Engineer: The target is the ribonuclease P protein component from Prevotellaceae: MSTSDFPRRYTFGKPEHLCLERDINQLFSSRQKSIIAFPLRLLMLVVPYSGSGPHAKVLISVSKRHFKHAVDRNRAKRQVREAYRLQKHRLLEHIPEQSAVHLAFIWLSDDPMPSDLVHKRMLTLLNRAADRLQMGEAPQSTPQ

The starting design is an antibody Fv, numbered sequentially along each chain: VH: EVQLVESGGGLVKPGGSLKLSCAASGFTISSYIMSWVRQTPEKRLEWVAMITLRRARKYYPDSVKGRFTISRDNAKNTLYLQMSSLRSEDTAMYYCARLKSSWSLAYWGQGTLVTVSS VL: DIQMTQSPASQSASLGESVTITCLASQTIYGNLAWYQQKPGKSPQLLIYAADDLEDGVPSRFSGSGSGTKFSFKISSLQAEDFVSYYCQQHFGYPYTFGGGTKLEIK

Predicted complex (target, then binder):
């Protein structure tokens, strides 16, 4: 893939899924302030990069509390997944080389939402997440 | 405060080369995605180069690809644009800009003028 | 490349009026659009990103809207300093392209 082919960057494969129970527990028990852009909430935890694999791992959560039927929950999950897949480079390009992030996107609405809105709110969340990474920037040397 | 100061512009003949510099202060240049944007005499804005954080990937539009090279010197906190095989249509004010997380350009320098004519 | 068609190229208005500028994208960019102001002799300044999010310090009389392919930029209650040039830019697909600009002139 050439560096000018952004469509190839739009994949979202299994290694990018946050699936280890330890990592999920760490993310949800962290004291990090969530970022809200209704109908979504984002949790983000910055961790040391493992040396291999993707720099971002993602969990998408749509509770039975919001939708009784699995088809409706799966539709919401697909909307969030698609919005992330198409826009994730906006966050990924801001992650420092020695860092990785764990992300959880949590659906907040009892109502279904249009895909255009989900895409717009995903953009807002990714921008604010990237701002948080940049505000954590160290001085010229990186000791903290 | 964030400042970007471009230099190195001037008059050059077609086919010539020029290297632009952008001295950054108030932030660490290696921590941000940086770009060059030019504005033609007709006031059209054109993005011409971008360098990212991860692996310092470099992106160019077809109009300058192969002729322009963006680079940075982290020790000097300075961004560069090496231009070669210059054409009259490269005449423009060249701005250094820092990308915000939104991939919009929140901080711009004052520009340096490049004139390509015989 | 994603073409951005900005209209009008110029527009006259009076102090206190409202104006609207539009940008059309040649394909969906969802909400990946920014608006810039450029005063004569100065570099562009970011006003709005992500179609409708105001940059810090930008007065509330500036607003943006739209998604997909059609976007609008509105200035309410025009002030003297607003009679300058404005540009849109898409940040969805490489290469990132600008609209042709709109010069706002005092009537």
């Amino acid at each position: 893939m050439s560096t000018s082919d952004f469509p190839r960057r739009y994949t979202f494969g299994k290694p990018e899924h946050l699936c280890l129970e330890r990592d999920i527990n760490q993310l949800f028990s962290s004291r990090q302030k969530s970022i809200i852009a209704f109908p979504l909430r984002l949790l983000m935890l910055v961790v040391p990069y493992s040396g291999s694999g993707p720099h971002a791992k993602v969990l998408i959560s749509v509770s039975k509390r919001h939708f009784k039927h699995a088809v409706d929950r799966n539709r919401a999950k697909r909307q969030v997944r698609e919005a992330y897949r198409l826009q994730k480079h906006r966050l990924l390009e801001h992650i420092p080389e020695q860092s990785a992030v764990h992300l959880a996107f949590i659906w907040l609405s009892d109502d279904p939402m249009p895909s255009d809105l989900v895409h717009k709110r995903m953009l807002t969340l990714l921008n604010r997440a990237a701002d948080r990474l940049q505000m954590g920037e160290a001085p010229q040397s990186t000791p903290q | 405060e964030v400042q970007l100061v471009e230099s190195g512009g001037g008059l050059v003949k077609p086919g010539g080369s020029l290297k632009l510099s952008c001295a950054a202060s108030g932030f660490t240049i290696s921590s941000y995605i940086m770009s060059w944007v030019r504005q033609t005499p007709e006031k059209r804005l054109e993005w011409v180069a971008m360098i990212t954080l991860r692996r310092a990937r470099k992106y160019y539009p077809d109009s300058v690809k192969g002729r322009f090279t963006i680079s940075r010197d982290n020790a000097k906190n300075t961004l560069y644009l090496q231009m070669s095989s210059l054409r009259s249509e490269d005449t423009a004010m060249y701005y250094c800009a820092r990308l915000k997380s939104s991939w919009s350009l929140a901080y711009w320098g004052q520009g340096t003028l490049v004139t390509v004519s015989s | 490349d994603i073409q951005m068609t900005q209209s009008p190229a110029s527009q006259s208005a009076s102090l206190g009026e409202s104006v609207t500028i539009t940008c059309l994208a040649s394909q969906t960019i969802y909400g990946n659009l920014a608006w810039y102001q450029q005063k004569p002799g100065k570099s562009p300044q970011l006003l709005i990103y992500a179609a409708d999010d105001l940059e810090d310090g930008v007065p509330s009389r500036f607003s943006g809207s739209g998604s997909g392919t059609k976007f609008s930029f509105k200035i309410s209650s025009l002030q003297a300093e607003d009679f300058v040039s404005y540009y849109c830019q898409q940040h969805f697909g490489y290469p990132y392209t600008f609209g042709g600009g709109t010069k706002l002139e005092i009537k």

How does it sit?

Analyst: All structures and binding effects here are predicted, not measured. In the heavy chain, Trp103 lies against target His89, Arg90 and Glu93, while Ser101 hydrogen-bonds to target Asp131 and Arg54 reaches target His55, Ile95 and Glu97. In the light chain, Asn32 and the backbone of His91 hydrogen-bond to target Arg90, Tyr30 rests on target Leu86 and His119, and Asp52 pairs with target Lys120. Heavy-chain Tyr59 and light-chain Tyr94 meet target Phe6.

Engineer: What happens with asparagine in place of Arg54, arginine in place of Ser101 and lysine in place of Trp103, all heavy-chain?

Analyst: Computed binding goes down, and the starting design remains the template, the best so far. No reliable pose emerges, so the new contacts are unknown. Losing the salt bridge to target Glu97 could matter, as could trading an aromatic ring for a positive charge beside target Arg90, but the effects cannot be separated.

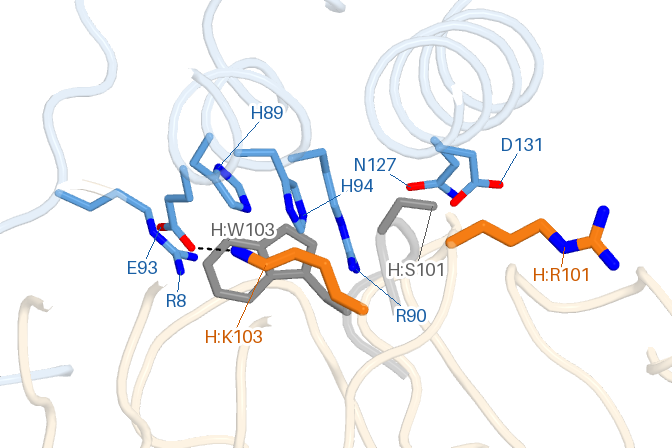
Heavy-chain arginine in place of Ser101 and lysine in place of Trp103, with old side chains gray, new ones orange, and target residues including Arg90, Glu93 and Asp131 blue. Dashes in these pictures mark polar contacts in a single prediction; the text goes by what most predictions agree on, which may be fewer bonds.

Engineer: And glutamine in place of light-chain Phe92, in CDR-L3?

Analyst: It sends computed binding down. Phenylalanine only grazes target Leu86, His89 and Arg90, and the glutamine design cannot be placed with confidence. Such faint contacts do not explain the loss.

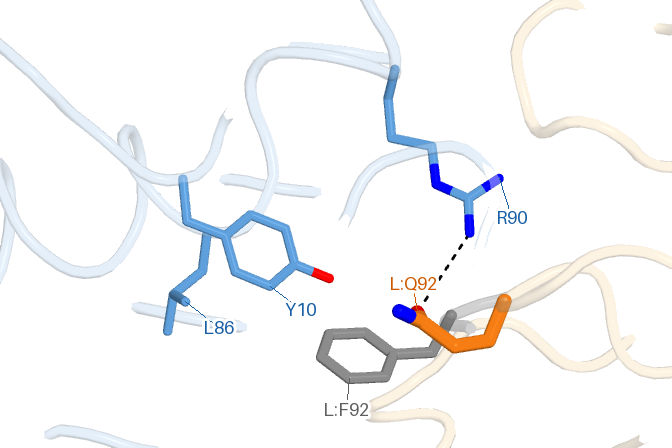
Glutamine in place of light-chain Phe92, with target Tyr10, Leu86 and Arg90.

Engineer: What about asparagine in place of both heavy-chain Ile33 and Tyr59, with glutamate in place of light-chain Asn32?

Analyst: Computed binding goes far down. In the template, heavy-chain Ile33 brushes target Glu93 and His94, heavy-chain Tyr59 lies against target Phe6, and light-chain Asn32 engages target Arg90 and Leu123. The new arrangement is uncertain. Lost hydrophobic surface may contribute, though no single substitution can be blamed.

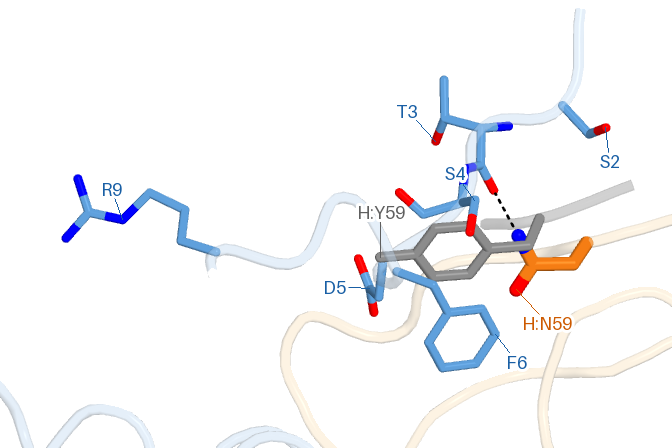
Asparagine in place of heavy-chain Tyr59, with target Ser4, Asp5 and Phe6.

Engineer: How does glutamine in place of heavy-chain Ser102, in CDR-H3, fare?

Analyst: Here computed binding goes down. Serine sits against target Asn127, whereas glutamine yields no dependable pose. The longer side chain may lack room beside that helix.

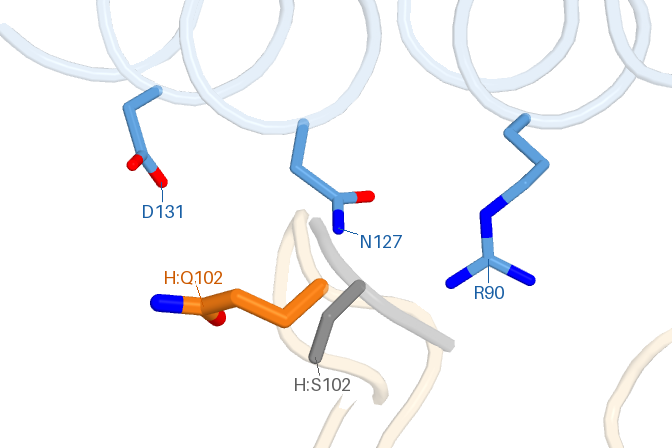
Glutamine in place of heavy-chain Ser102, with target Arg90, Asn127 and Asp131.

Engineer: What does tyrosine in place of heavy-chain Arg54, in CDR-H2, do?

Analyst: Computed binding stays about level, so the template keeps arginine. Tyrosine gives up the salt bridge to target Glu97 and hydrogen bonds to target His55 and Ile95, resting instead against target His55 and Glu93. Heavy-chain Thr52 and Leu53 gain hydrogen bonds to target Glu93, and the heavy-chain Ser102 backbone bonds to target Arg90. These gains plausibly offset the losses.

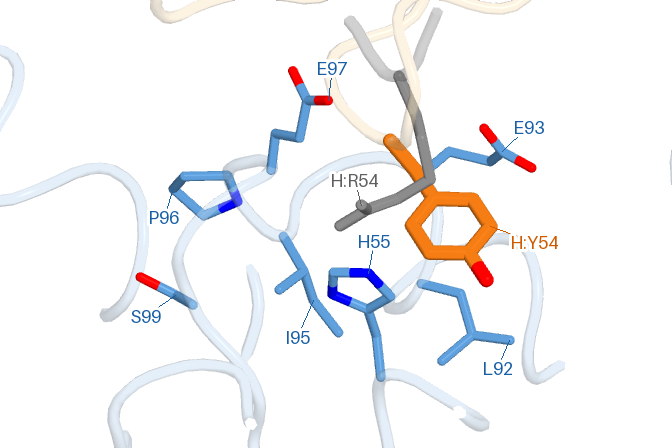
Tyrosine in place of heavy-chain Arg54, with target His55, Glu93, Ile95 and Glu97.

Engineer: And tyrosine in place of heavy-chain Thr28, in CDR-H1?

Analyst: There is little change in computed binding, and threonine stays. It has no lasting target contact, while tyrosine reaches target Pro143. That residue is near the chain's end, which may be too mobile to offer much grip.

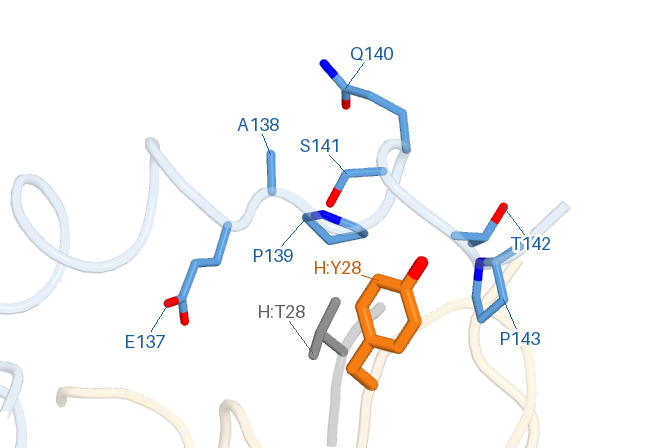
Tyrosine in place of heavy-chain Thr28, with target Glu137 through Pro143.

Engineer: What follows from asparagine in place of light-chain Tyr30, in CDR-L1?

Analyst: Computed binding goes down sharply. The tyrosine ring covers target Leu86 and His119, both on helices, and with asparagine no trustworthy pose appears. This patch probably needs a broad surface that a small polar amide cannot supply.

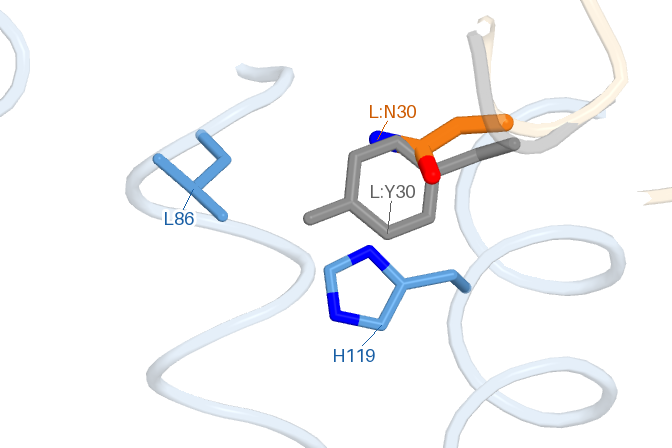
Asparagine in place of light-chain Tyr30, with target Leu86 and His119.

Engineer: And asparagine in place of heavy-chain Tyr32, in CDR-H1?

Analyst: Computed binding holds roughly steady, leaving the template unchanged. Tyrosine leans on target Gln134, which asparagine hardly reaches, and heavy-chain Ser102 loses contact with target Asn127. This ring appears to contribute much less than light-chain Tyr30.

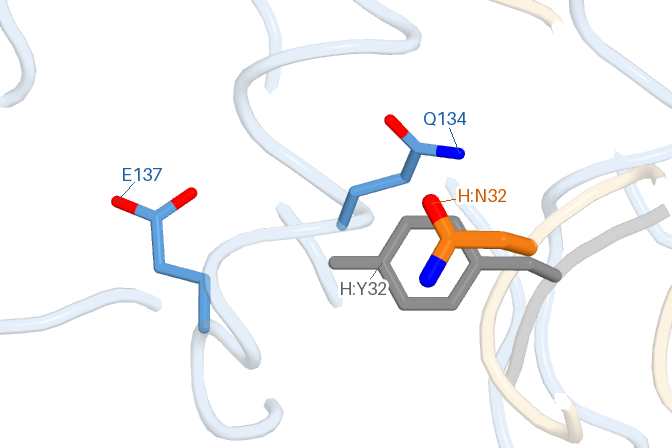
Asparagine in place of heavy-chain Tyr32, with target Gln134 and Glu137.

Engineer: What about threonine in place of heavy-chain Ser101, in CDR-H3?

Analyst: Computed binding goes up, and this design becomes the template. Threonine keeps serine's hydrogen bonds to target Asp131 and the Asn127 backbone, and extends its packing from target Ala130 and Asp131 to His94 and Gln134. Its extra methyl group probably fills space while the hydroxyl keeps working. Nearby, heavy-chain Ser102 leaves target Asn127 and bonds through its backbone to target Arg90, while heavy-chain Trp103 loses its hydrogen bond to that arginine's backbone.

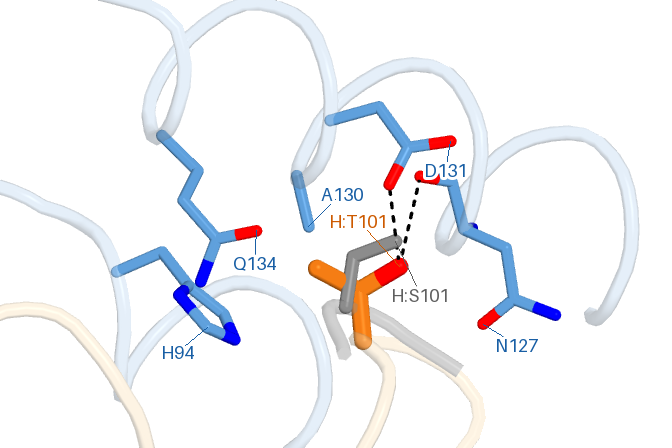
Threonine in place of heavy-chain Ser101, with target His94, Asn127, Ala130, Asp131 and Gln134.

Engineer: Suppose a design has glutamate in place of heavy-chain Arg54, and isoleucine in place of both heavy-chain Tyr59 and light-chain Phe92?

Analyst: That takes computed binding down, and the pose moves. Arginine's hydrogen bonds and salt bridge give way to glancing contact with target Pro96, Glu97 and Gln98, where like charges may repel. Heavy-chain Ile59 loses target Phe6, although the light-chain Ile92 backbone gains a hydrogen bond to target Arg90. Each substitution's share is unresolved.

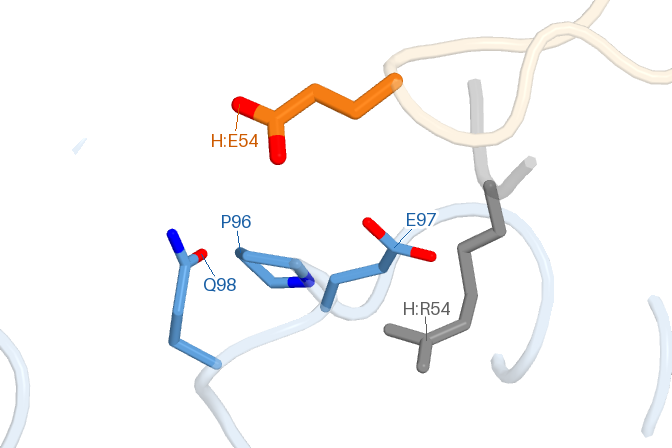
Glutamate in place of heavy-chain Arg54, with the old binder laid onto the new pose and target Pro96, Glu97 and Gln98.

Engineer: How about tyrosine in place of light-chain Phe92?

Analyst: With that, computed binding goes down. Phenylalanine skims target Tyr10, Leu86 and Arg90. Tyrosine adds a hydrogen bond from its backbone to target Arg90, but heavy-chain Thr101 loses its packing against target Asp131. Given the glutamine and isoleucine designs, phenylalanine may suit this loop's shape particularly well, though the contacts do not establish that.

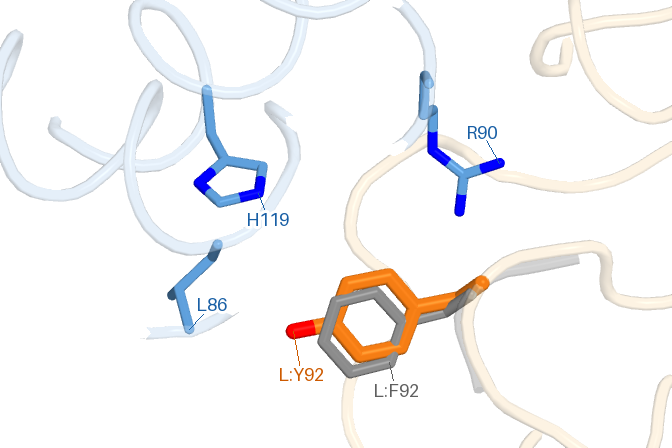
Tyrosine in place of light-chain Phe92, with target Leu86, Arg90 and His119.

Engineer: What comes of valine in place of heavy-chain Ile29, histidine in place of light-chain Asn32 and aspartate in place of light-chain His91?

Analyst: Computed binding goes up, and all three enter the template. Light-chain His32 keeps asparagine's hydrogen bond to target Arg90, also bonds to target Gln87, and lies against both and target Leu123. Light-chain Asp91 retains the backbone bond to target Arg90 and adds a salt bridge. Neither residue at heavy-chain position 29 holds a target contact.

Enclosing the arginine and matching its charge may explain the gain, but no substitution is isolated. There are losses too: heavy-chain Leu53 leaves target His94, and heavy-chain Thr101 loses its bond to target Asn127 and its packing against target Asp131.

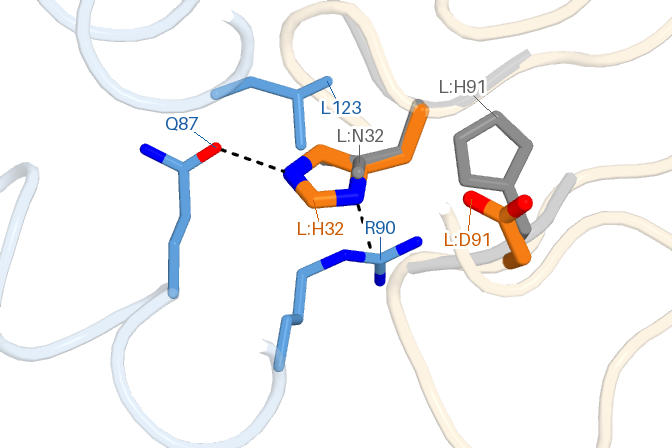
Light-chain histidine in place of Asn32 and aspartate in place of His91, with target Gln87, Arg90 and Leu123.

Engineer: And alanine in place of heavy-chain Ser102?

Analyst: Computed binding is essentially unchanged, so serine stays. Its backbone bond to target Arg90 gives way to contact with target Asn127. Heavy-chain Ser31, Leu53 and Thr101 gain contacts with target Gln134, Glu93 and Asp131, respectively. Alongside the glutamine result, this suggests that smallness matters more than the hydroxyl.

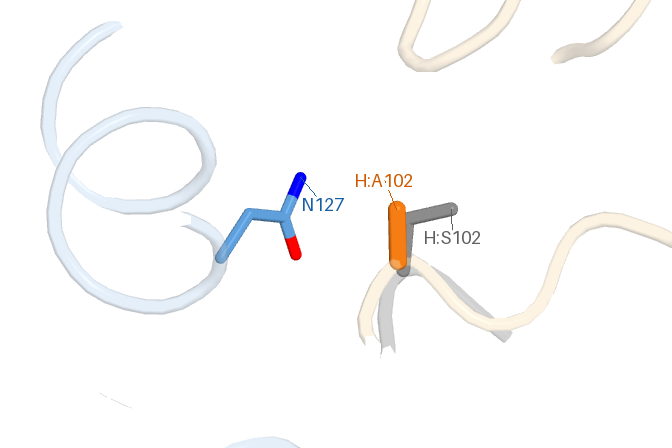
Alanine in place of heavy-chain Ser102, with target Asn127.

Engineer: What does alanine in place of light-chain Gly31, in CDR-L1, do?

Analyst: It moves computed binding up and joins the template. Glycine scarcely meets target Leu123, whereas alanine rests against target Lys120. The methyl group may add nonpolar contact with the lysine's hydrocarbon stem, and may also steady the loop.

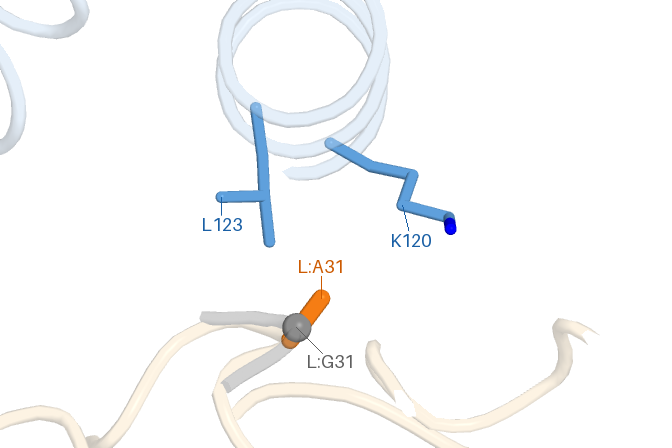
Alanine in place of light-chain Gly31, with target Lys120 and Leu123.

Engineer: And threonine in place of light-chain Gly93, in CDR-L3?

Analyst: Computed binding remains about the same, and the template keeps glycine. The pose changes, but neither residue makes persistent contact with the target, so the added side chain seems to find no partner.

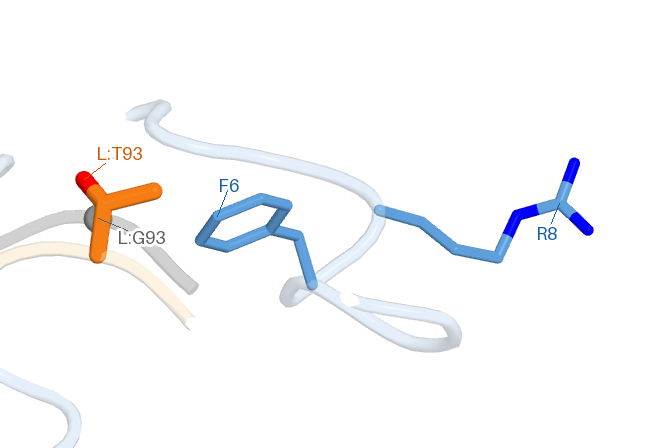
Threonine in place of light-chain Gly93, with target Phe6 and Arg8.

Engineer: What about glycine in place of both Ala31 and Asp52, with tyrosine in place of Phe92, all light-chain?

Analyst: Computed binding goes down a long way. Target Lys120 loses both the alanine contact and the salt bridge from light-chain Asp52 in CDR-L2. Tyrosine, like phenylalanine, only brushes target Leu86 and Arg90. Light-chain Tyr30 also leaves target Leu86, and the heavy-chain Leu53 and Arg54 backbones lose their bonds to target Glu93. Light-chain Gly31 and Tyr92 are each disfavored in separate comparisons, so the salt bridge's own worth is uncertain.

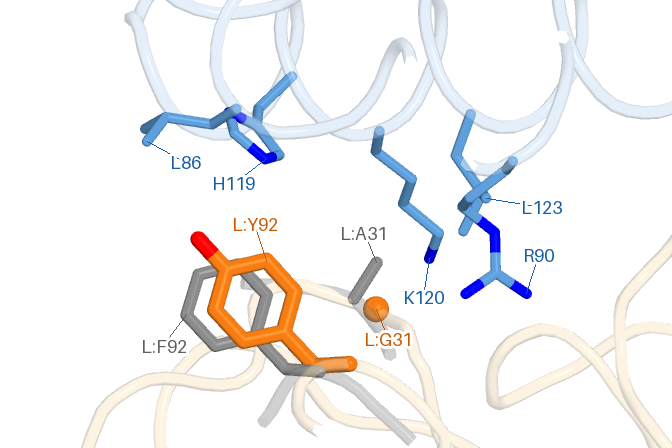
Light-chain tyrosine in place of Phe92 and glycine in place of Ala31, with target Leu86, Arg90, Lys120 and Leu123.

Engineer: Which design is best overall?

Analyst: The one carrying heavy-chain Val29 and Thr101 with light-chain Ala31, His32 and Asp91, whose computed binding is far above the start: VH: EVQLVESGGGLVKPGGSLKLSCAASGFTVSSYIMSWVRQTPEKRLEWVAMITLRRARKYYPDSVKGRFTISRDNAKNTLYLQMSSLRSEDTAMYYCARLKTSWSLAYWGQGTLVTVSS VL: DIQMTQSPASQSASLGESVTITCLASQTIYAHLAWYQQKPGKSPQLLIYAADDLEDGVPSRFSGSGSGTKFSFKISSLQAEDFVSYYCQQDFGYPYTFGGGTKLEIK

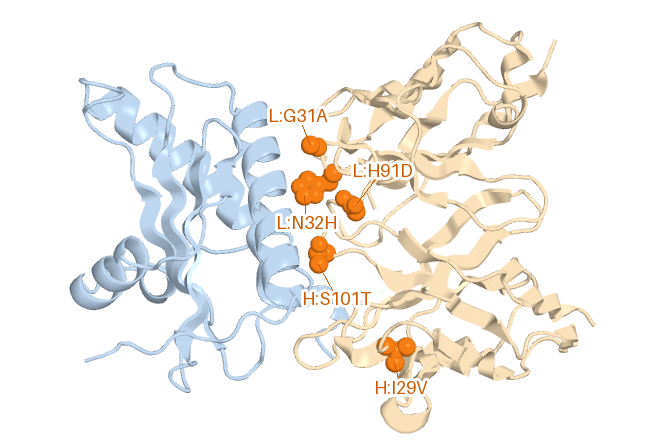
The whole final complex, with the target pale blue, the binder pale orange and side chains that differ from the start as orange spheres.

Engineer: What does this target want from a binder?

Analyst: The predictions favor surrounding target Arg90. In the confidently modelled final interface, light-chain Asp91 supplies a negative charge, light-chain His32 a hydrogen-bonding ring and heavy-chain Trp103 an aromatic face, although none is tested alone. Target Lys120 is likewise met by light-chain Ala31 and the acidic light-chain Asp52 and Asp53. Heavy-chain Met50 and Tyr59 and light-chain Tyr94 and Tyr96 gather around target Phe6.

Single substitutions give the clearest guidance. In the light chain, they favor a broad ring at 30, alanine over glycine at 31 and phenylalanine at 92. In the heavy chain, they favor threonine at 101 and a small residue at 102, and accept arginine or tyrosine at 54. The predictions argue against a small polar residue at light-chain 30, glutamine or tyrosine at light-chain 92, and a long side chain at heavy-chain 102. Less certainly, because those substitutions come in groups, they disfavor stripping away the partners of target Phe6, Arg90 and Lys120.